# Mutating a nanobody against a SprT-like protein

The target is a bacterial SprT-like domain-containing protein, possibly a single domain of it. Its site combines a helix bearing acidic and nonpolar side chains, largely hydrophobic strands, and the neighboring loops.

Target sequence: MRTNQWLEEKFEIMLADNFADMDIKNPIFIKFGRKSKRRLGSIALREVRGEQDKMSIIVLNGYFRSEEVPEEVILVTIAHELVHYLHGFNSYHEQAHDFPHKGSVVNKELRRRGFSNQLQFQRQWLKINWKNIIVNNY

Starting nanobody (VHH) sequence: QVQLQESGGGLVQAGGSLRLSCAASGSSFSEKNVGWYRQAPGKQREFVAISRKYVDQVAGSVKGRFTISRDNAKNTVYLQMNSLEPEDTAVYYCNVLSPDDNYWGQGTQVTVSA

Residues are numbered sequentially along each chain, not by an antibody convention. Every structure and binding effect described here is predicted by computation rather than measured.

Initially, the binder's CDR2 lies against the target helix around E12, its CDR3 meets target P27, F29 and R49, and its framework reaches target I24, Q52 and D53. Each variant is compared with the parent sequence, the best design up to that point.

## Y to N at position 54, D to Y at 56, P to V at 99

These three mutations together bring a large predicted loss. Binder Y54 rests against target E8, E9 and E12, whereas the shorter asparagine only grazes the helix. Position 56 remains marginal, position 99 trades target F29 for R46 and M55, and the nanobody shifts. No single mutation can be blamed, and none is kept.

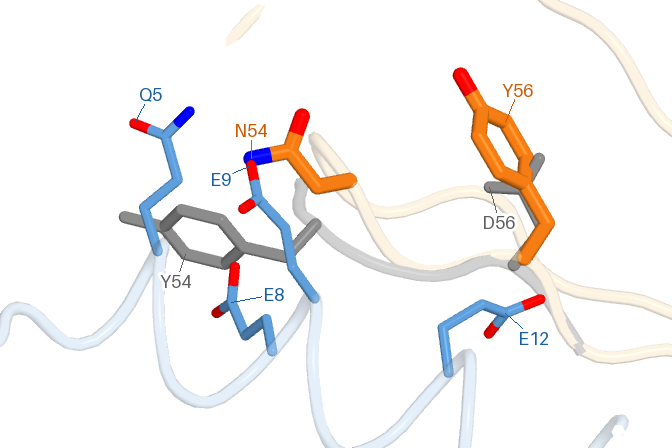
Y to N at position 54 and D to Y at 56, with the old binder laid onto the new pose, old side chains gray, new ones orange, and target Q5, E8, E9 and E12 blue. In every panel, a dashed line is a polar contact in that particular model; the text goes by what most predictions agree on, which may be fewer bonds.

## R to Y at position 52

With tyrosine at 52, the variant is predicted to bind more tightly and becomes the parent sequence. Arginine contacts only target E12. Tyrosine adds F11, L15 and F29 and hydrogen bonds to the I28 backbone, suggesting that a ring with a polar tip suits this junction of helix and strand. Binder K53 also gains a salt bridge to target E8.

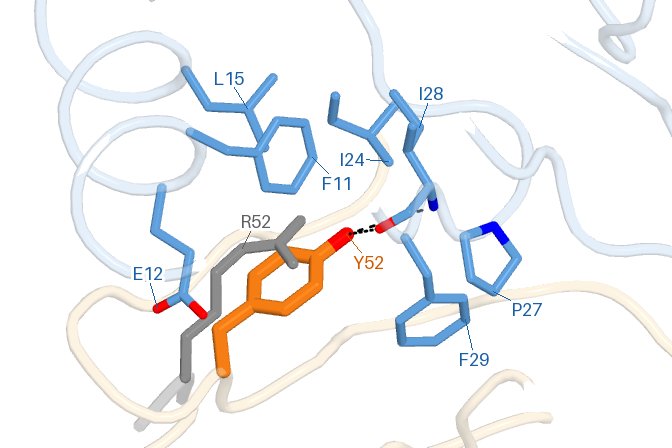
R to Y at position 52, with target F11, E12, L15, I28 and F29.

## Y to F at position 54

Phenylalanine at 54 leaves the prediction essentially unchanged and is not adopted. The hydrogen bond to target Q5 disappears, but the ring still covers E8, E9 and E12, so the hydroxyl seems dispensable.

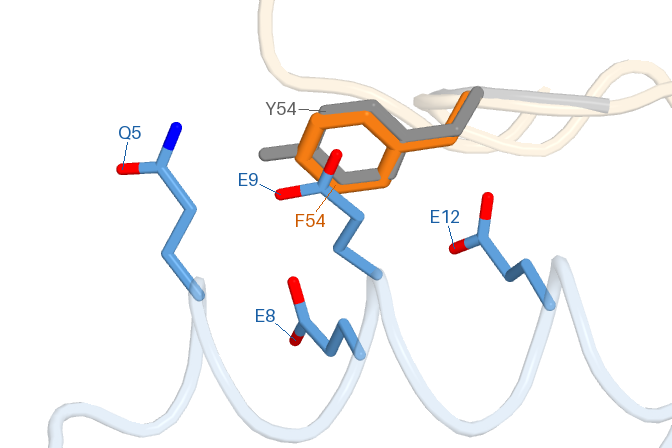
Y to F at position 54, beside target Q5, E8, E9 and E12.

## Y to K at position 54, L to Y at 97, P to V at 99

This triple mutation is strongly disfavored by the calculation and is discarded. In the parent sequence, Y54 lies on the target helix, L97 meets target P27, F29, V48 and M55, and P99 meets target F29 and I57. The variant cannot be placed reliably, so no new contacts explain the loss.

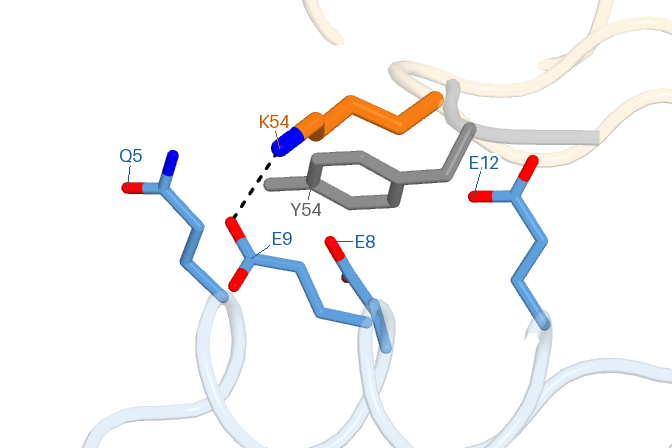
Y to K at position 54, with target Q5, E8, E9 and E12.

## Y to D at position 52

Aspartate at 52 is predicted to bind far more weakly, so tyrosine stays. The ring's contacts with target F11, E12, L15 and F29 vanish, and nothing lasting replaces them. A short carboxylate probably can neither fill this space nor sit comfortably near target E12.

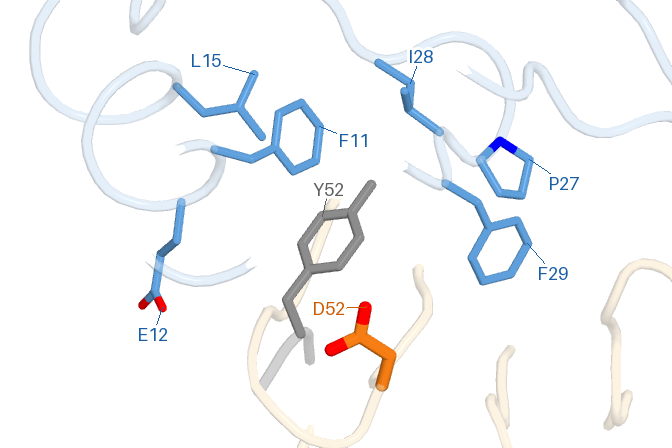
Y to D at position 52, with target F11, E12, L15 and F29.

## V to D at position 55

Aspartate at 55 is inferior by the score and is dropped. The backbone hydrogen bond to target E12 survives, but valine's packing against E12 and A16 is lost. The likely cost is exchanging a nonpolar contact for a negative charge beside an acidic helix.

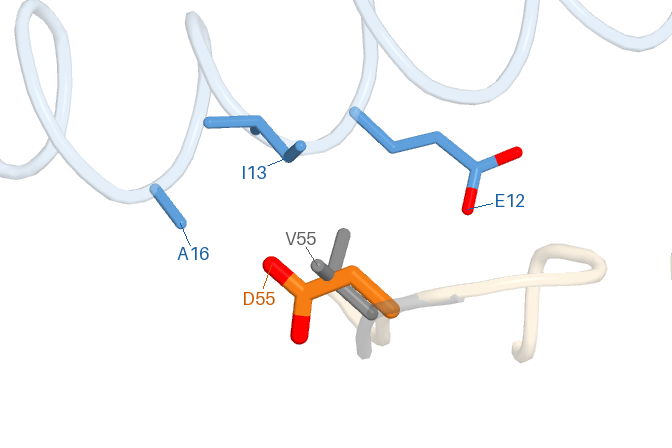
V to D at position 55, near target E12, I13 and A16.

## L to M at position 97

Methionine at 97 is about level with the parent sequence, which keeps leucine. It retains target P27 and F29 while giving up V48 and M55, so this hydrophobic patch appears to tolerate some variation in shape.

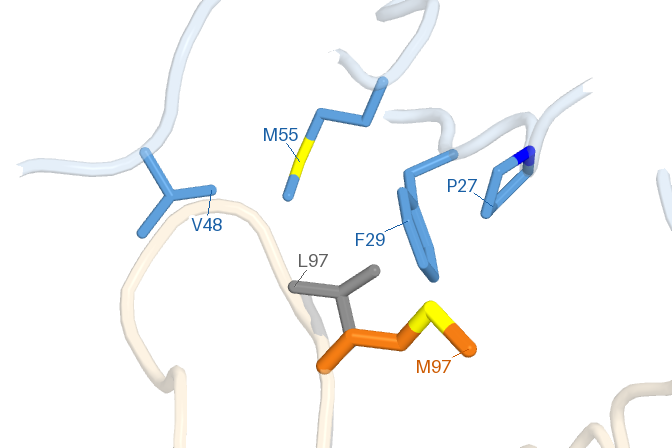
L to M at position 97, with target P27, F29, V48 and M55.

## K to R at position 53

Arginine at 53 makes no clear predicted difference and is not kept. Both cations form a salt bridge with target E8, and the backbone bond to E12 persists. An added contact with target Q5 apparently contributes little.

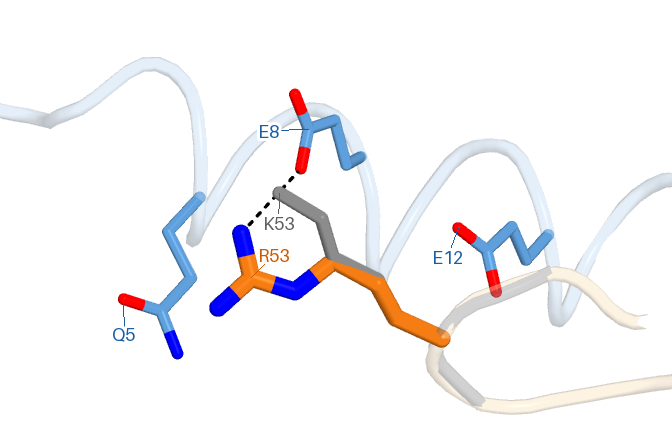
K to R at position 53, beside target Q5, E8 and E12.

## Y to E at position 54

Glutamate at 54 produces a large predicted loss and is rejected. Where tyrosine spreads over target E8, E9 and E12, glutamate merely brushes E12, plausibly because like charges repel. Binder Y52 also loses its hold on target L15 and the I28 backbone.

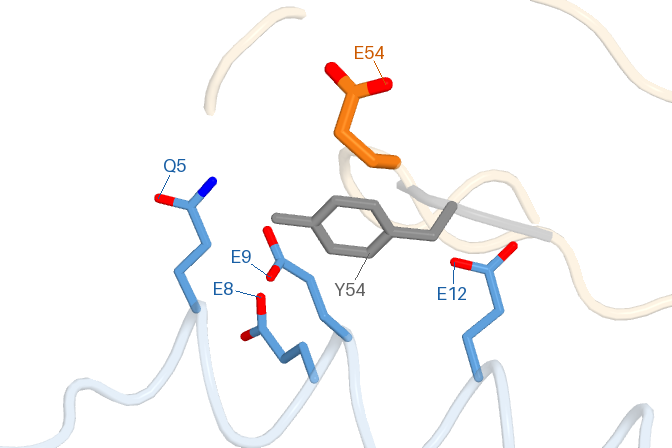
Y to E at position 54, with target Q5, E8, E9 and E12.

## Q to P at position 57

Proline at 57 is roughly neutral by the score, and glutamine remains. Either residue rests against target I24. Binder K53 loses its salt bridge to target E8, and binder Y54 its hydrogen bond to target Q5, hinting that neither is essential.

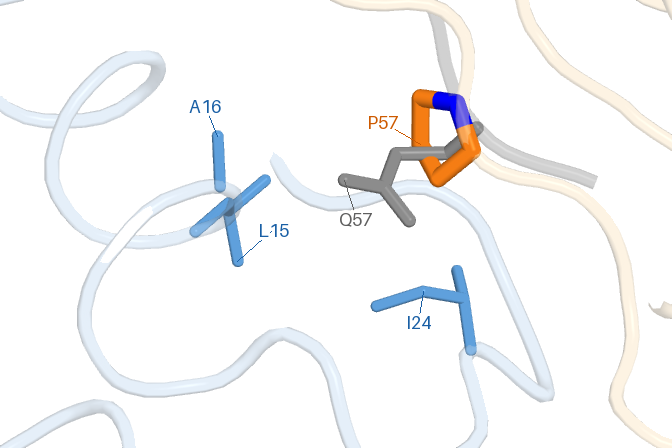
Q to P at position 57, near target L15, A16 and I24.

## V to N at position 55

The calculation strongly disfavors asparagine at 55, so valine stays. Asparagine touches target E12 but loses the backbone bond to it and the contact with A16, while binder Y52 lets go of target E12 and L15. Because asparagine is neutral, charge alone seems insufficient to explain this position's preferences.

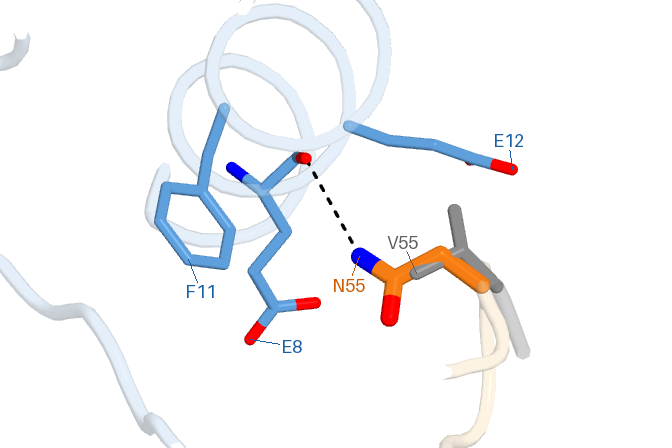
V to N at position 55, with the old binder laid onto the new pose, near target E8, F11 and E12.

## L to I at position 97

Isoleucine at 97 gives a predicted gain and enters the parent sequence. It keeps leucine's contacts with target F29, V48 and M55 and loses P27, so the contacts do not explain the gain. Branching nearer the backbone may suit the local conformation.

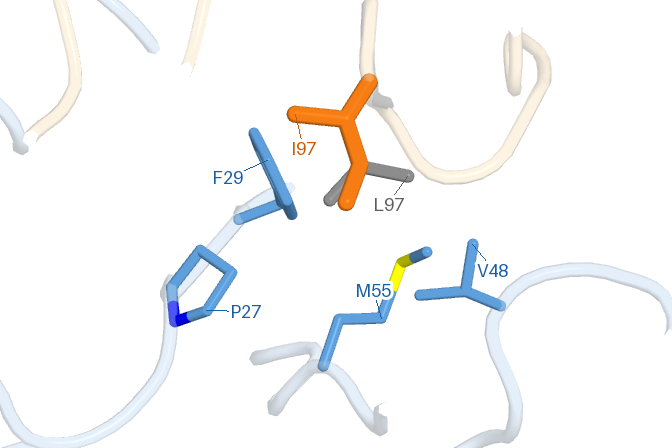
L to I at position 97, with target P27, F29, V48 and M55.

## V to Y at position 55

Tyrosine at 55 is far inferior by the score and is discarded. It preserves the backbone bond to target E12 but leans on L15 instead of E12 and A16. Binder I50 and Y52 both lose target F29, suggesting that the bulky ring displaces neighboring parts of CDR2.

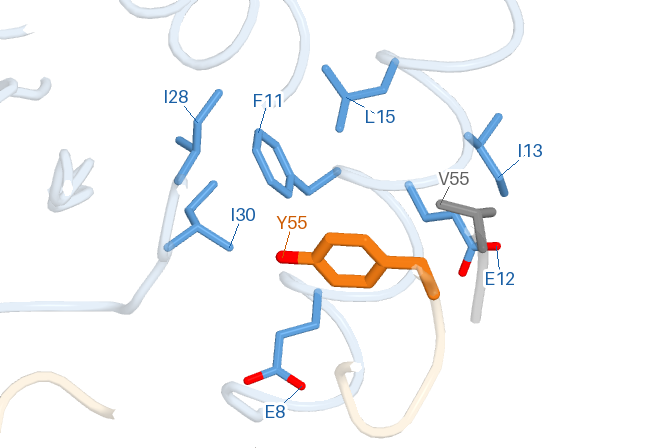
V to Y at position 55, with target F11, E12, L15 and I28.

## K to P at position 53, Y to R at 54, P to I at 99

This variant is predicted to bind more tightly, and all three mutations pass into the parent sequence. Binder P53 gives up lysine's salt bridge to target E8 and rests on E12. Binder R54 lies along target E9 and E12, as tyrosine does, and adds salt bridges to both. Binder I99 keeps target F29 and I57 while exchanging M55 for K31.

Elsewhere, binder G60 gains a backbone hydrogen bond to target I24. Charge pairing and better packing are both plausible causes, but their shares cannot be separated here.

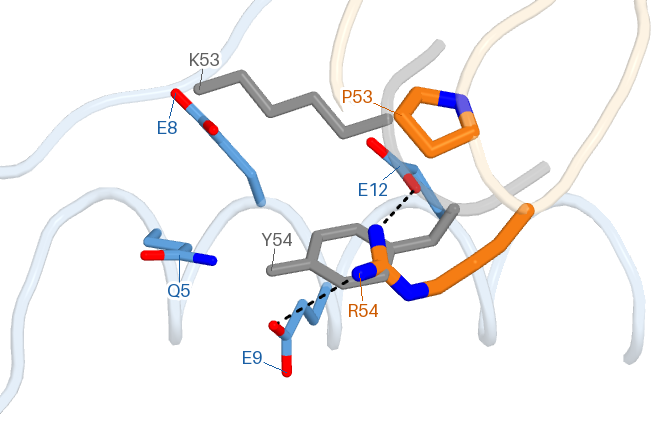
Y to R at position 54 and K to P at 53, beside target Q5, E8, E9 and E12.

## R to K at position 54

Lysine at 54 is predicted to bind about equally well, and arginine is retained. The salt bridges disappear, yet packing on target E9 and E12 and the backbone bond remain, so the bridges themselves may add little. The result also cautions against blaming lysine alone for the earlier triple variant that contains it.

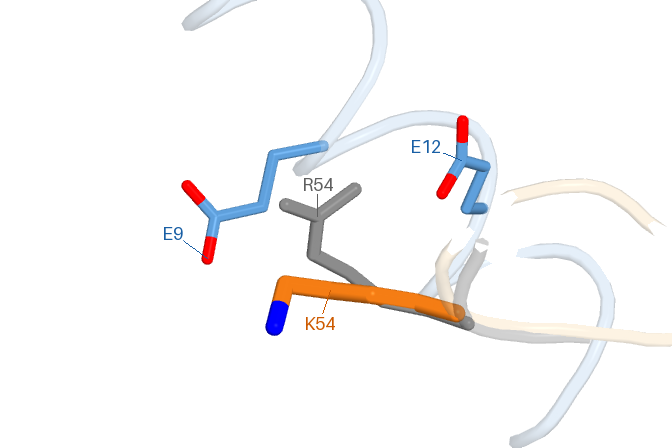
R to K at position 54, with target E9 and E12.

## R to G at position 54

Glycine at 54 causes a large predicted loss and is rejected. Of arginine's contacts, only the backbone bond to target E12 survives, and binder framework bonds to target I24, E51 and D53 also break. A side chain covering the helix appears important, although glycine may also loosen the loop.

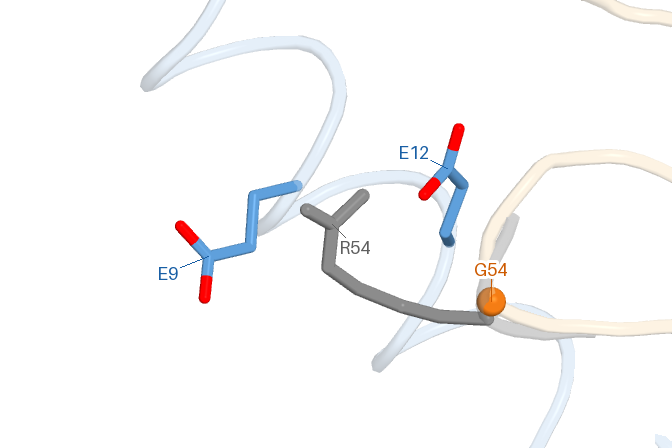
R to G at position 54, with target E9 and E12.

## K to L at position 32, Q to L at 57, N to Q at 102

Together these mutations leave the prediction about the same, and none is carried forward. Binder position 32 has no consistent contact either way, and 102 stays on target V48. Binder L57 adds target L15 to its I24 contact, but binder Y52 loses target F11 and L15, so the effects may cancel.

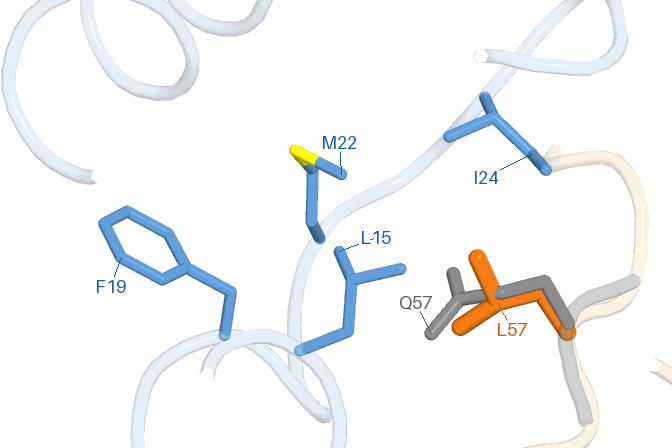
Q to L at position 57, near target L15, F19, M22 and I24.

## Y to H at position 52

Histidine at 52 is predicted to bind much more weakly, so tyrosine stays. The smaller, more polar ring keeps only target F29, losing F11, E12, L15 and the bond to the I28 backbone. Aromatic character alone appears insufficient to span helix and strand.

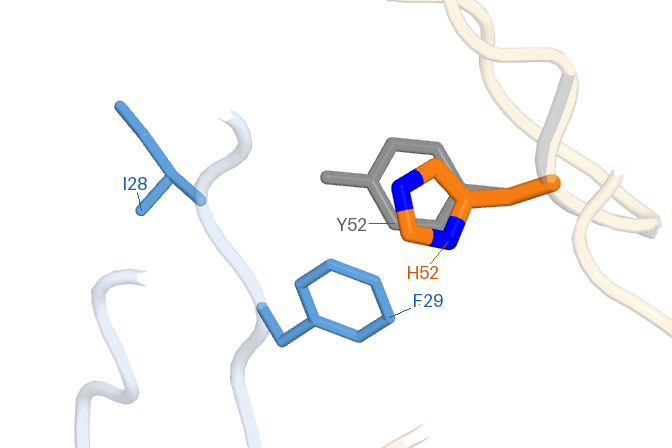
Y to H at position 52, with the old binder laid onto the new pose, beside target I28 and F29.

## The resulting design

The best design carries R to Y at position 52, K to P at 53, Y to R at 54, L to I at 97 and P to I at 99. It is far superior to the start by the score, and its interface is predicted with confidence.

Final sequence: QVQLQESGGGLVQAGGSLRLSCAASGSSFSEKNVGWYRQAPGKQREFVAISYPRVDQVAGSVKGRFTISRDNAKNTVYLQMNSLEPEDTAVYYCNVISIDDNYWGQGTQVTVSA

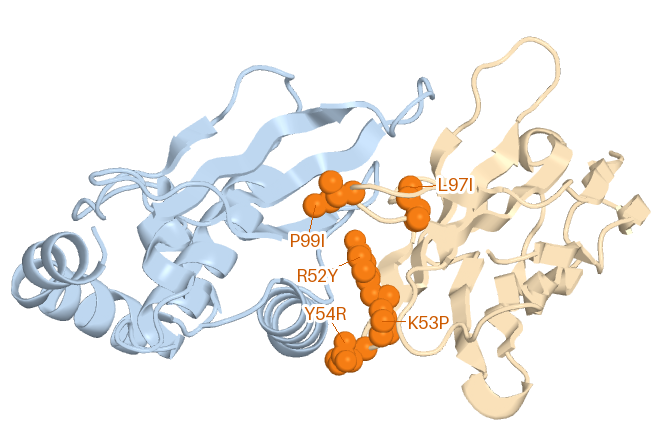
The final complex, with the target pale blue, the binder pale orange, and side chains that differ from the start as orange spheres.

## What this target wants from a binder

The predictions depend most clearly on three binder positions in CDR2. At 52 they favor tyrosine, which links target F11 and L15 to F29, over arginine, aspartate or histidine. At 54 they favor an aromatic or long cationic side chain lying across target E9 and E12, and penalize glutamate and glycine. At 55 they favor compact, nonpolar valine against target E12, L15 and A16, over polar aspartate or asparagine and bulky tyrosine.

In CDR3, the calculation favors aliphatic residues around target F29, with isoleucine preferred at 97. Isoleucine at 99, like proline at 53, is supported only as part of a combination. Position 57 tolerates the substitutions tried. The framework completes the modelled interface, with binder F47 on target I24 through P27 and binder R45 paired with target E51 and D53, although no variant tests these residues.

Above all, the predictions favor avoiding acidic side chains facing the target helix, along with mutations that pull binder Y52 away from its place between helix and strand.